Scientist: The target is a DUF4143 domain-containing protein from Clostridia, possibly just one domain of it. The site covers its first helix and the end of a neighbouring one, and the binder is a 66-residue minibinder.

Target: MNATQAEMKVLIAAISALRTPAIPGEYDIHQQIALALQQAQVDFTHEYRLGPRRRIDFRAGRIGIEVKKGRPVTSQLLTQLRKYLESEDLDGMIVVTQRAVNLPATIYGKPVYLLSLNRLWGVALP

Starting binder: HPYSRYGSAPERMRAMLEFARKYPDEFERSFDRMAARNAGRGVSDAEIVLQLLDDPEFWELIARFQ

Folding the sequences together gives this model.
């Protein structure tokens, strides 16, 4: 794996260490992700501006993290991810969803990883 | 805690992230070793990394790169 993929696996583990019960609201998910990154001493920016009218939920290093609540329409999500990954500020993305969505493994050669909250919270509960 | 000489769990997570950035091939070898230990158990990549966080062999490896 390359350095971006290795870093993404560690970031996914840091987020997966969240101890969040049930199905929280979207703002609770953002707060939990921010807390997980802070507790792992990961430098990040919340609401990072990629350009005009383009903000991603988090940027940690050169990895974007976007939270999608519910079940987004796959074509609309892909359009959004392409617009994010056009930015030279990102080398890869983690997409956090409540339910599984089919995403390509790469966009513009940049790795994309889906993190399912239903799987995450089932594993993270005591 | 058997890993306290390498820092708290948060400090170890940060150290692992830095190691993954600098030495991705060595991180991959450690990841693959841990994945093989979990073969057939259906564990996620995140679970494998969390196991590495508590793996003495991994932390001995990182210490050699200091």
């Amino acid at each position: 794996m390359n350095a971006t993929q290795a870093e993404m696996k560690v970031l996914i583990a840091a987020i997966s260490a969240l101890r969040t019960p049930a199905i929280p609201g979207e703002y609770d998910i953002h707060q939990q992700i921010a807390l997980a990154l802070q507790q792992a001493q990961v430098d990040f920016t919340h609401e990072y501006r990629l350009g005009p009218r383009r903000r991603i939920d988090f940027r940690a290093g050169r990895i974007g993290i976007e939270v999608k609540k519910g079940r987004p329409v796959t074509s609309q999500l892909l359009t959004q991810l392409r617009k994010y990954l056009e930015s030279e500020d990102l080398d890869g993305m983690i997409v956090v969803t409540q339910r599984a969505v089919n995403l390509p493994a790469t966009i513009y050669g940049k790795p994309v990883y889906l993190l399912s909250l239903n799987r995450l919270w089932g594993v993270a509960l005591p | 805690h058997p890993y306290s000489r390498y820092g708290s769990a948060p400090e170890r997570m940060r150290a692992m992230l830095e190691f993954a950035r600098k030495y991705p091939d060595e991180f991959e070898r450690s990841f693959d070793r841990m994945a093989a230990r979990n073969a057939g158990r259906g564990v996620s990549d995140a679970e494998i990394v969390l196991q590495l966080l508590d793996d003495p062999e991994f932390w001995e490896l990182i210490a050699r790169f200091q």

Colleague: Every structure and binding effect here is a computational prediction, not a laboratory measurement. Each candidate is compared with the parent sequence, the best design so far.

Scientist: Does the P10G candidate bind less well than the starting binder?

Colleague: No, it is predicted to bind better, and becomes the parent sequence. Proline in the binder's first helix rests against target Q39, while glycine only grazes that area. The contacts don't explain the gain, though removing a rigid ring may let the helix settle.

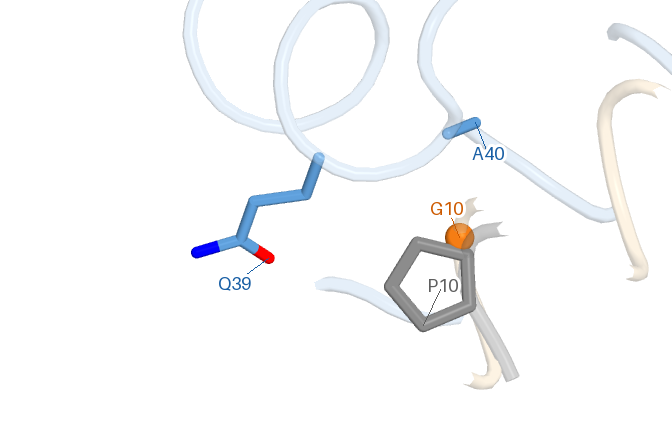
P10G near target Q39 and A40, with the old side chain gray, the new residue orange and target residues blue. Only one of the repeated predictions is pictured each time, with dashes for its possible hydrogen bonds; the discussion ignores those that don't recur across predictions.

Scientist: How's binding affected by F27Y?

Colleague: Very negatively, in the prediction. Phenylalanine in the binder's second helix nestles against target M1, A6 and V10. Tyrosine yields no reliable bound structure, perhaps because this greasy patch can't accommodate its hydroxyl.

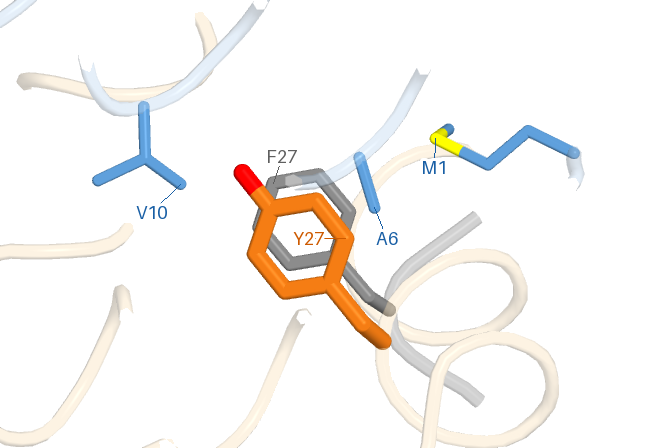
F27Y beside target M1, A6 and V10.

Scientist: Tell me whether the candidate with M16I, A46P and V49L gains or loses affinity.

Colleague: It loses much of its predicted affinity. Isoleucine still meets target V10, but proline trades target A13 for S16, and leucine keeps A13 while losing K9 and V10. Proline may distort the binder's third helix, though its effect isn't isolated.

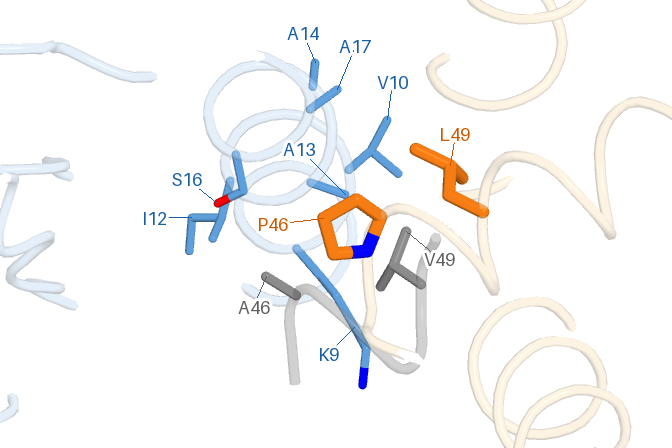
V49L and A46P with target K9, V10, A13 and S16.

Scientist: A9L, E60D and R64E: good idea or bad idea for binding?

Colleague: Modelled binding drops. Leucine only brushes target A17, and the two fourth-helix positions make no lasting target contact before or after. Binder A46 loses target A13 and binder V49 loses V10, but other contacts form, so the cause is unclear.

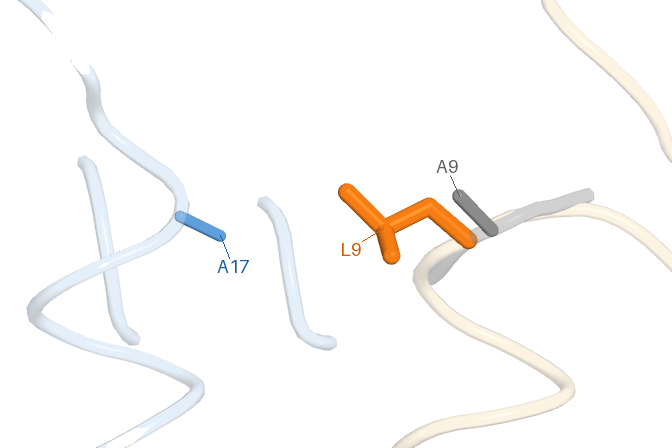
A9L near target A17.

Scientist: Do E11A, Y23H and L50H reduce affinity?

Colleague: No, predicted affinity seems steady, and the parent sequence stays. Binder L50 touches target A13 and A17; histidine gives up A17 but hydrogen-bonds to the A13 backbone, possibly an even trade. The other two positions have little or no target contact.

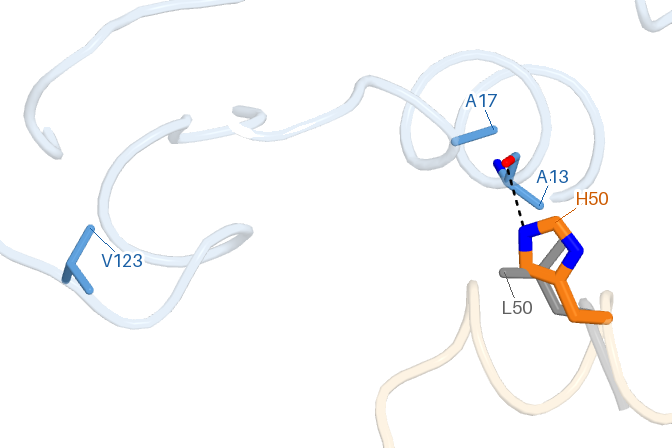
L50H with target A13, A17 and V123.

Scientist: Does the E47D candidate bind less well than the parent sequence?

Colleague: No, it is expected to bind about as well, and isn't kept. The mutation shortens a third-helix side chain while preserving its charge, and neither version engages the target consistently.

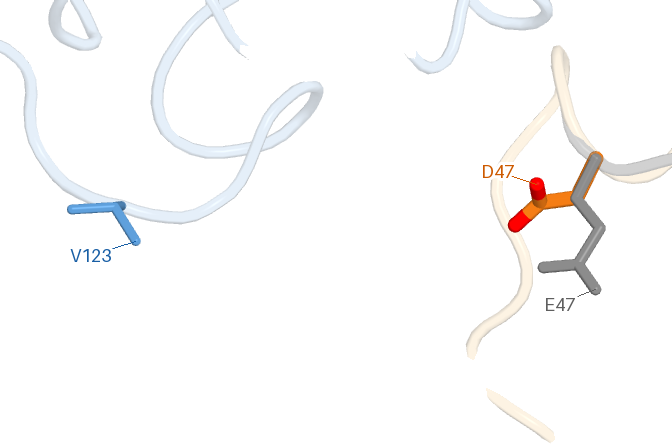
E47D with target V123.

Scientist: How's binding affected by R21P, F31L and L50H?

Colleague: Positively, by prediction, and all three join the parent sequence. At the end of the binder's first helix, proline replaces a salt bridge to target E7 with packing against A3 and E7. Leucine keeps phenylalanine's contact with target K9, and histidine again bonds to the A13 backbone. No single mutation can take the credit.

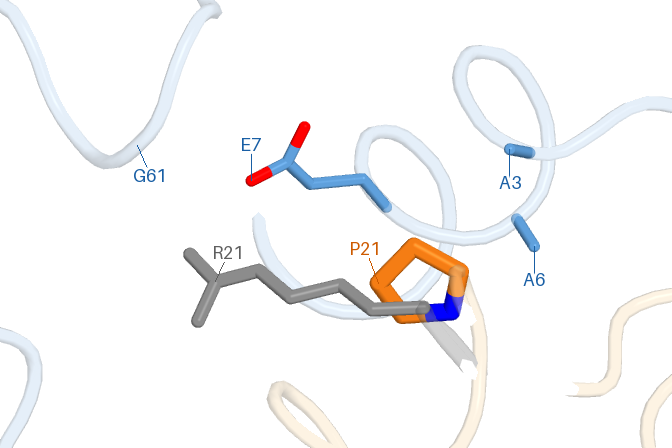
R21P near target A3, A6 and E7.

Scientist: Tell me whether G10Q, M13V and D25V together gain or lose affinity.

Colleague: They lose predicted affinity heavily. Glutamine reaches target Q39, binder position 13 swaps target V10 for A14, and position 25 stops grazing M1. The salt bridge from binder R14 to target D43 also disappears. Short, branched valine may be a poor substitute for methionine's reach.

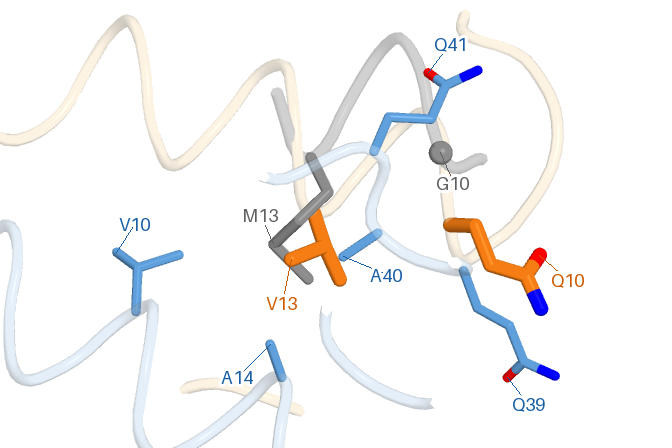
M13V and G10Q with target V10, A14, Q39 and A40.

Scientist: R14I: good idea or bad idea for binding?

Colleague: Computed binding drops sharply. Arginine in the binder's first helix lies against target Q41 and forms a salt bridge with D43. Isoleucine cannot pair with that charge, which may be why no dependable complex emerges.

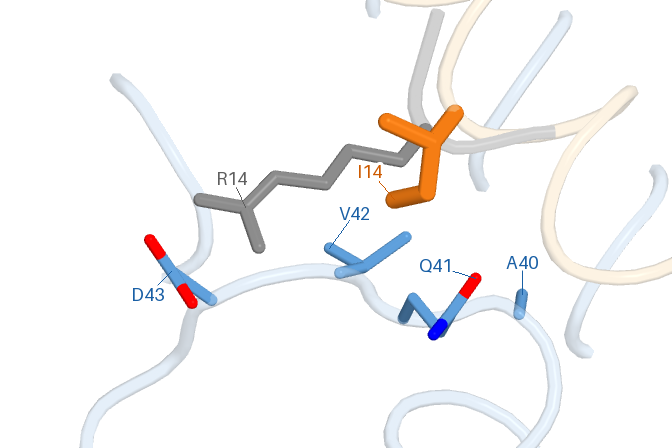
R14I beside target Q41, V42 and D43.

Scientist: Do R14K, A20Y and E28Y reduce affinity?

Colleague: Yes, predicted affinity falls steeply, and the binder's placement becomes uncertain. Lysine keeps the charge but has less reach toward target D43. One tyrosine may crowd target A6, where alanine fits, and the other may disturb glutamate's hydrogen bond to the target M1 backbone.

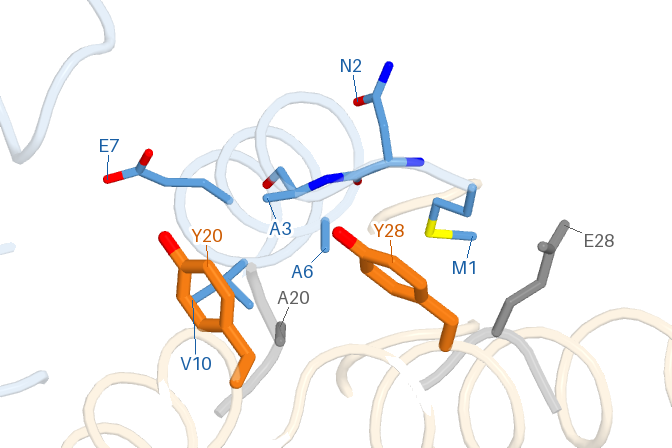
E28Y and A20Y near target M1, A3 and A6.

Scientist: Does the M16A candidate bind less well than the parent sequence?

Colleague: No, about as well in the model, so the parent sequence stands. Methionine leans on target V10, whereas alanine hardly reaches it. That contact appears dispensable, perhaps because binder M13, L17 and F27 also cover V10.

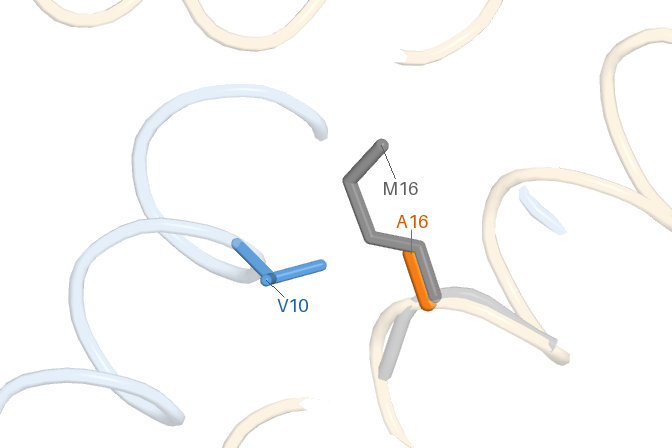
M16A beside target V10.

Scientist: How's binding affected by G10T, P21Y and P24T?

Colleague: The predicted effect is strongly negative, with no trustworthy bound arrangement. Binder P21 contacts target A3 and E7, and P24 contacts M1, N2 and A3. These prolines may shape the turn between the binder's first two helices, although added bulk at position 10 could also matter.

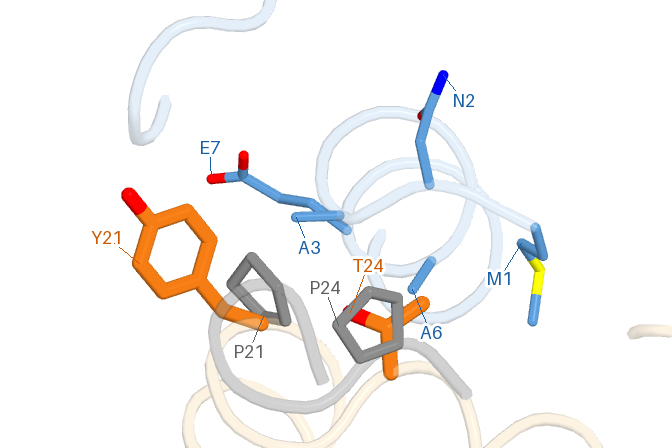
P24T and P21Y with target M1, N2, A3 and E7.

Scientist: Tell me whether the R14M candidate gains or loses affinity.

Colleague: It loses a great deal of computed affinity. Methionine preserves the contact with target Q41 but not the salt bridge to D43. That suggests packing alone isn't enough here, and arginine's charged tip matters.

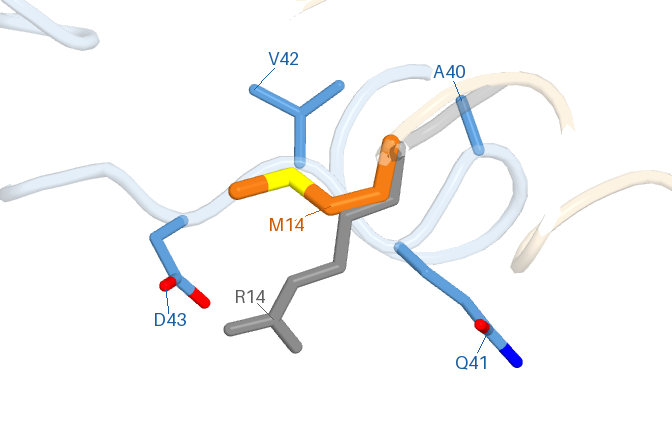
R14M beside target Q41 and D43.

Scientist: M13R, D25E and E28P: good idea or bad idea?

Colleague: Expected binding plunges, and no clear binding mode remains. Arginine puts a charge where methionine meets the nonpolar target residues V10 and A40. Proline may disrupt the binder's second helix where E28 holds target M1. D25E looks milder, but the effects can't be separated.

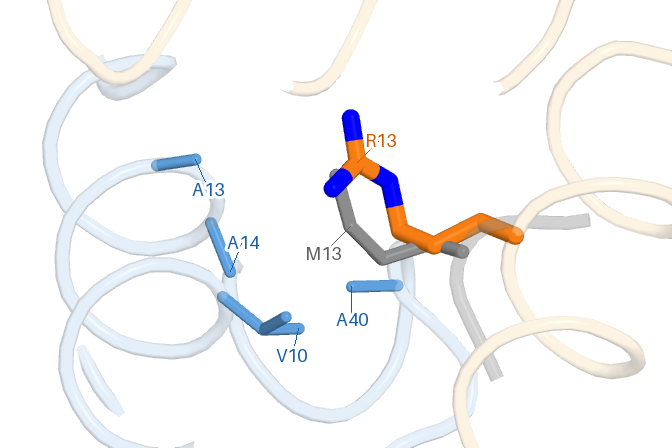
M13R among target V10, A13, A14 and A40.

Scientist: Do P24A, F27I and L31F reduce affinity?

Colleague: Yes, predicted affinity decreases greatly, leaving no credible complex to inspect. L31F restores the starting residue beside target K9, so suspicion falls more on the other two, which may weaken packing around target M1, A3, A6 and V10.

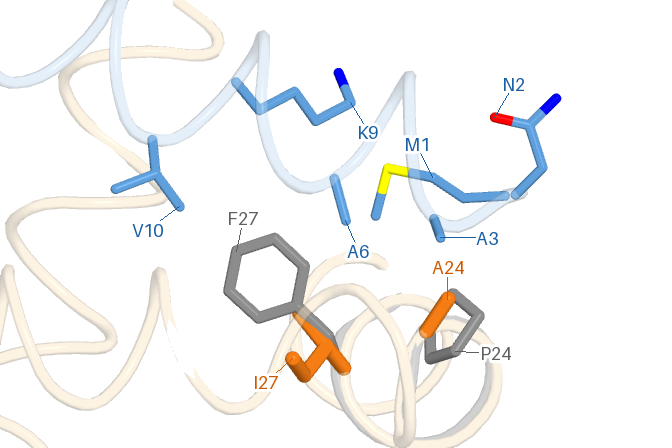
P24A and F27I with target M1, A3, A6 and V10.

Scientist: Does the candidate with G10Y, E11H and F27W bind less well?

Colleague: Yes, it is predicted to bind far less well, with no settled position on the target. Tryptophan may be too large for phenylalanine's place against target M1, A6 and V10. The other mutations add rings where the parent sequence only skims target Q41, and could contribute.

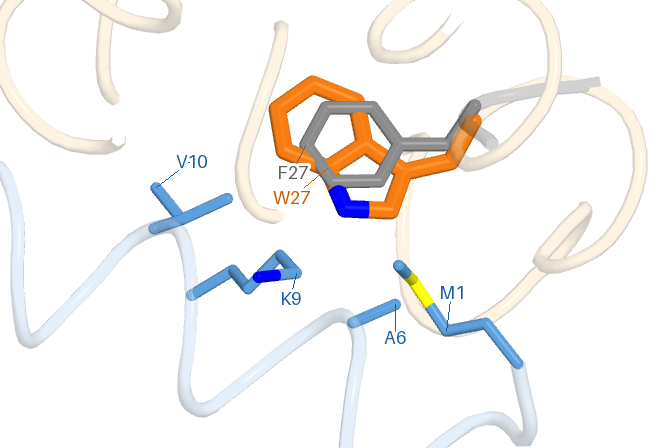
F27W laid onto the earlier design's pose, with target M1, A6, K9 and V10.

Scientist: How's binding affected by R14Q, M16V and V49Q?

Colleague: Very negatively in the model, which can't place the binder reliably. R14Q removes the charge that pairs with target D43, V49Q puts a polar group by target A13, and M16V brings a poorer helix former beside target V10. Any could be involved.

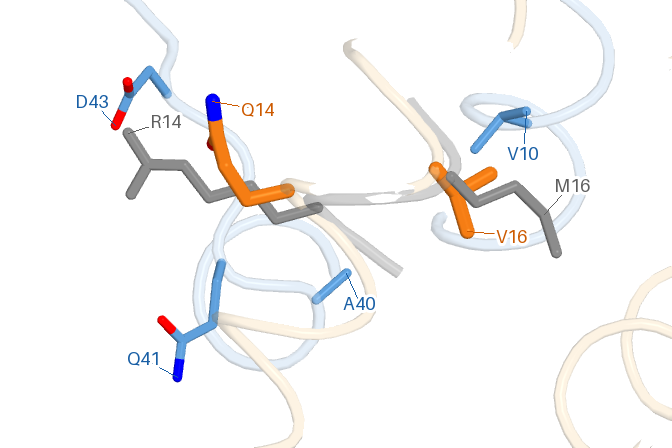
R14Q and M16V laid onto the earlier design's pose, with target V10, Q41 and D43.

Scientist: Tell me whether the D45Y candidate gains or loses affinity.

Colleague: It suffers a large predicted loss. Aspartate in the binder's third helix forms a salt bridge with target K9. Tyrosine instead bonds to that residue's backbone and touches K9 and I12, while binder M13, L31 and A46 each lose a contact. The new interactions apparently don't compensate.

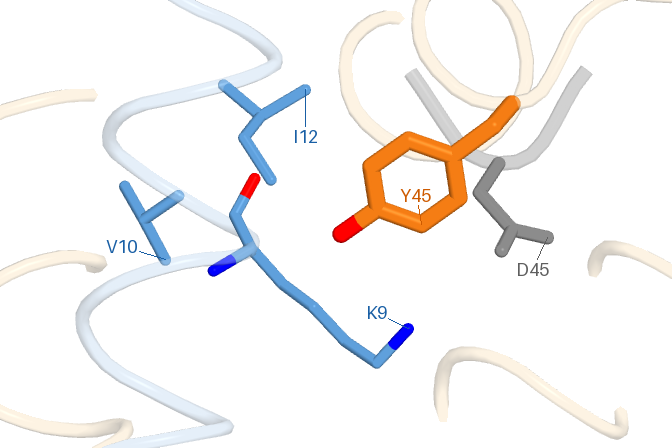
D45Y near target K9, V10 and I12.

Scientist: P24N: good idea or bad idea for binding?

Colleague: Predicted binding drops. Asparagine keeps target N2 and A3 but loses M1, and among other shifts, binder M13 leaves target V10. Proline's rigid, nonpolar ring probably suits the start of the binder's second helix better.

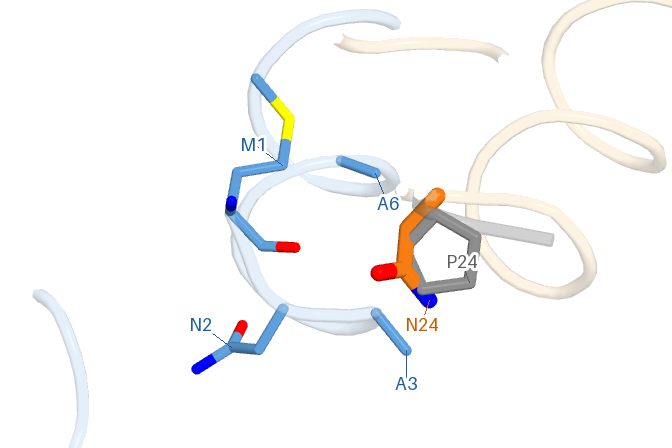
P24N beside target M1, N2 and A3.

Scientist: Which design comes out best overall?

Colleague: The one carrying P10G, R21P, F31L and L50H. It is predicted to bind better than the starting binder, with a confidently modelled interface.

Final binder: HPYSRYGSAGERMRAMLEFAPKYPDEFERSLDRMAARNAGRGVSDAEIVHQLLDDPEFWELIARFQ

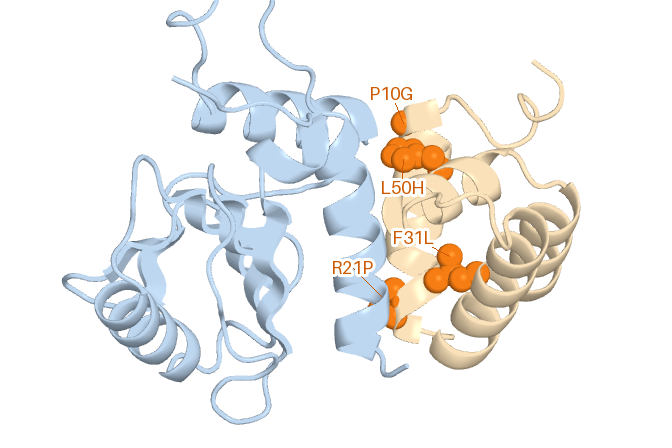
The final complex, with the target pale blue, the binder pale orange and side chains that differ from the start as orange spheres.

Scientist: So what does this target want from a binder?

Colleague: The predictions favor a nonpolar centre flanked by salt bridges. Binder M13, L17 and F27 gather around target V10, although L17 is never varied. Binder R14 pairs with target D43, and binder D45 with target K9; single mutations removing either charge are very costly.

They also favor glycine at binder position 10 and proline at 24. Binder P21, L31 and H50 help as a set, while small A20 fits against target A6 and E28 bonds to the target M1 backbone. There is some freedom at binder positions 16 and 47, which accept alanine and aspartate respectively.

They argue against trading the charges at 14 and 45 for packing, or adding even a hydroxyl to binder F27. Less certainly, since those mutations come in groups, they discourage shortening or charging M13, enlarging A20, and putting proline at 28 or 46.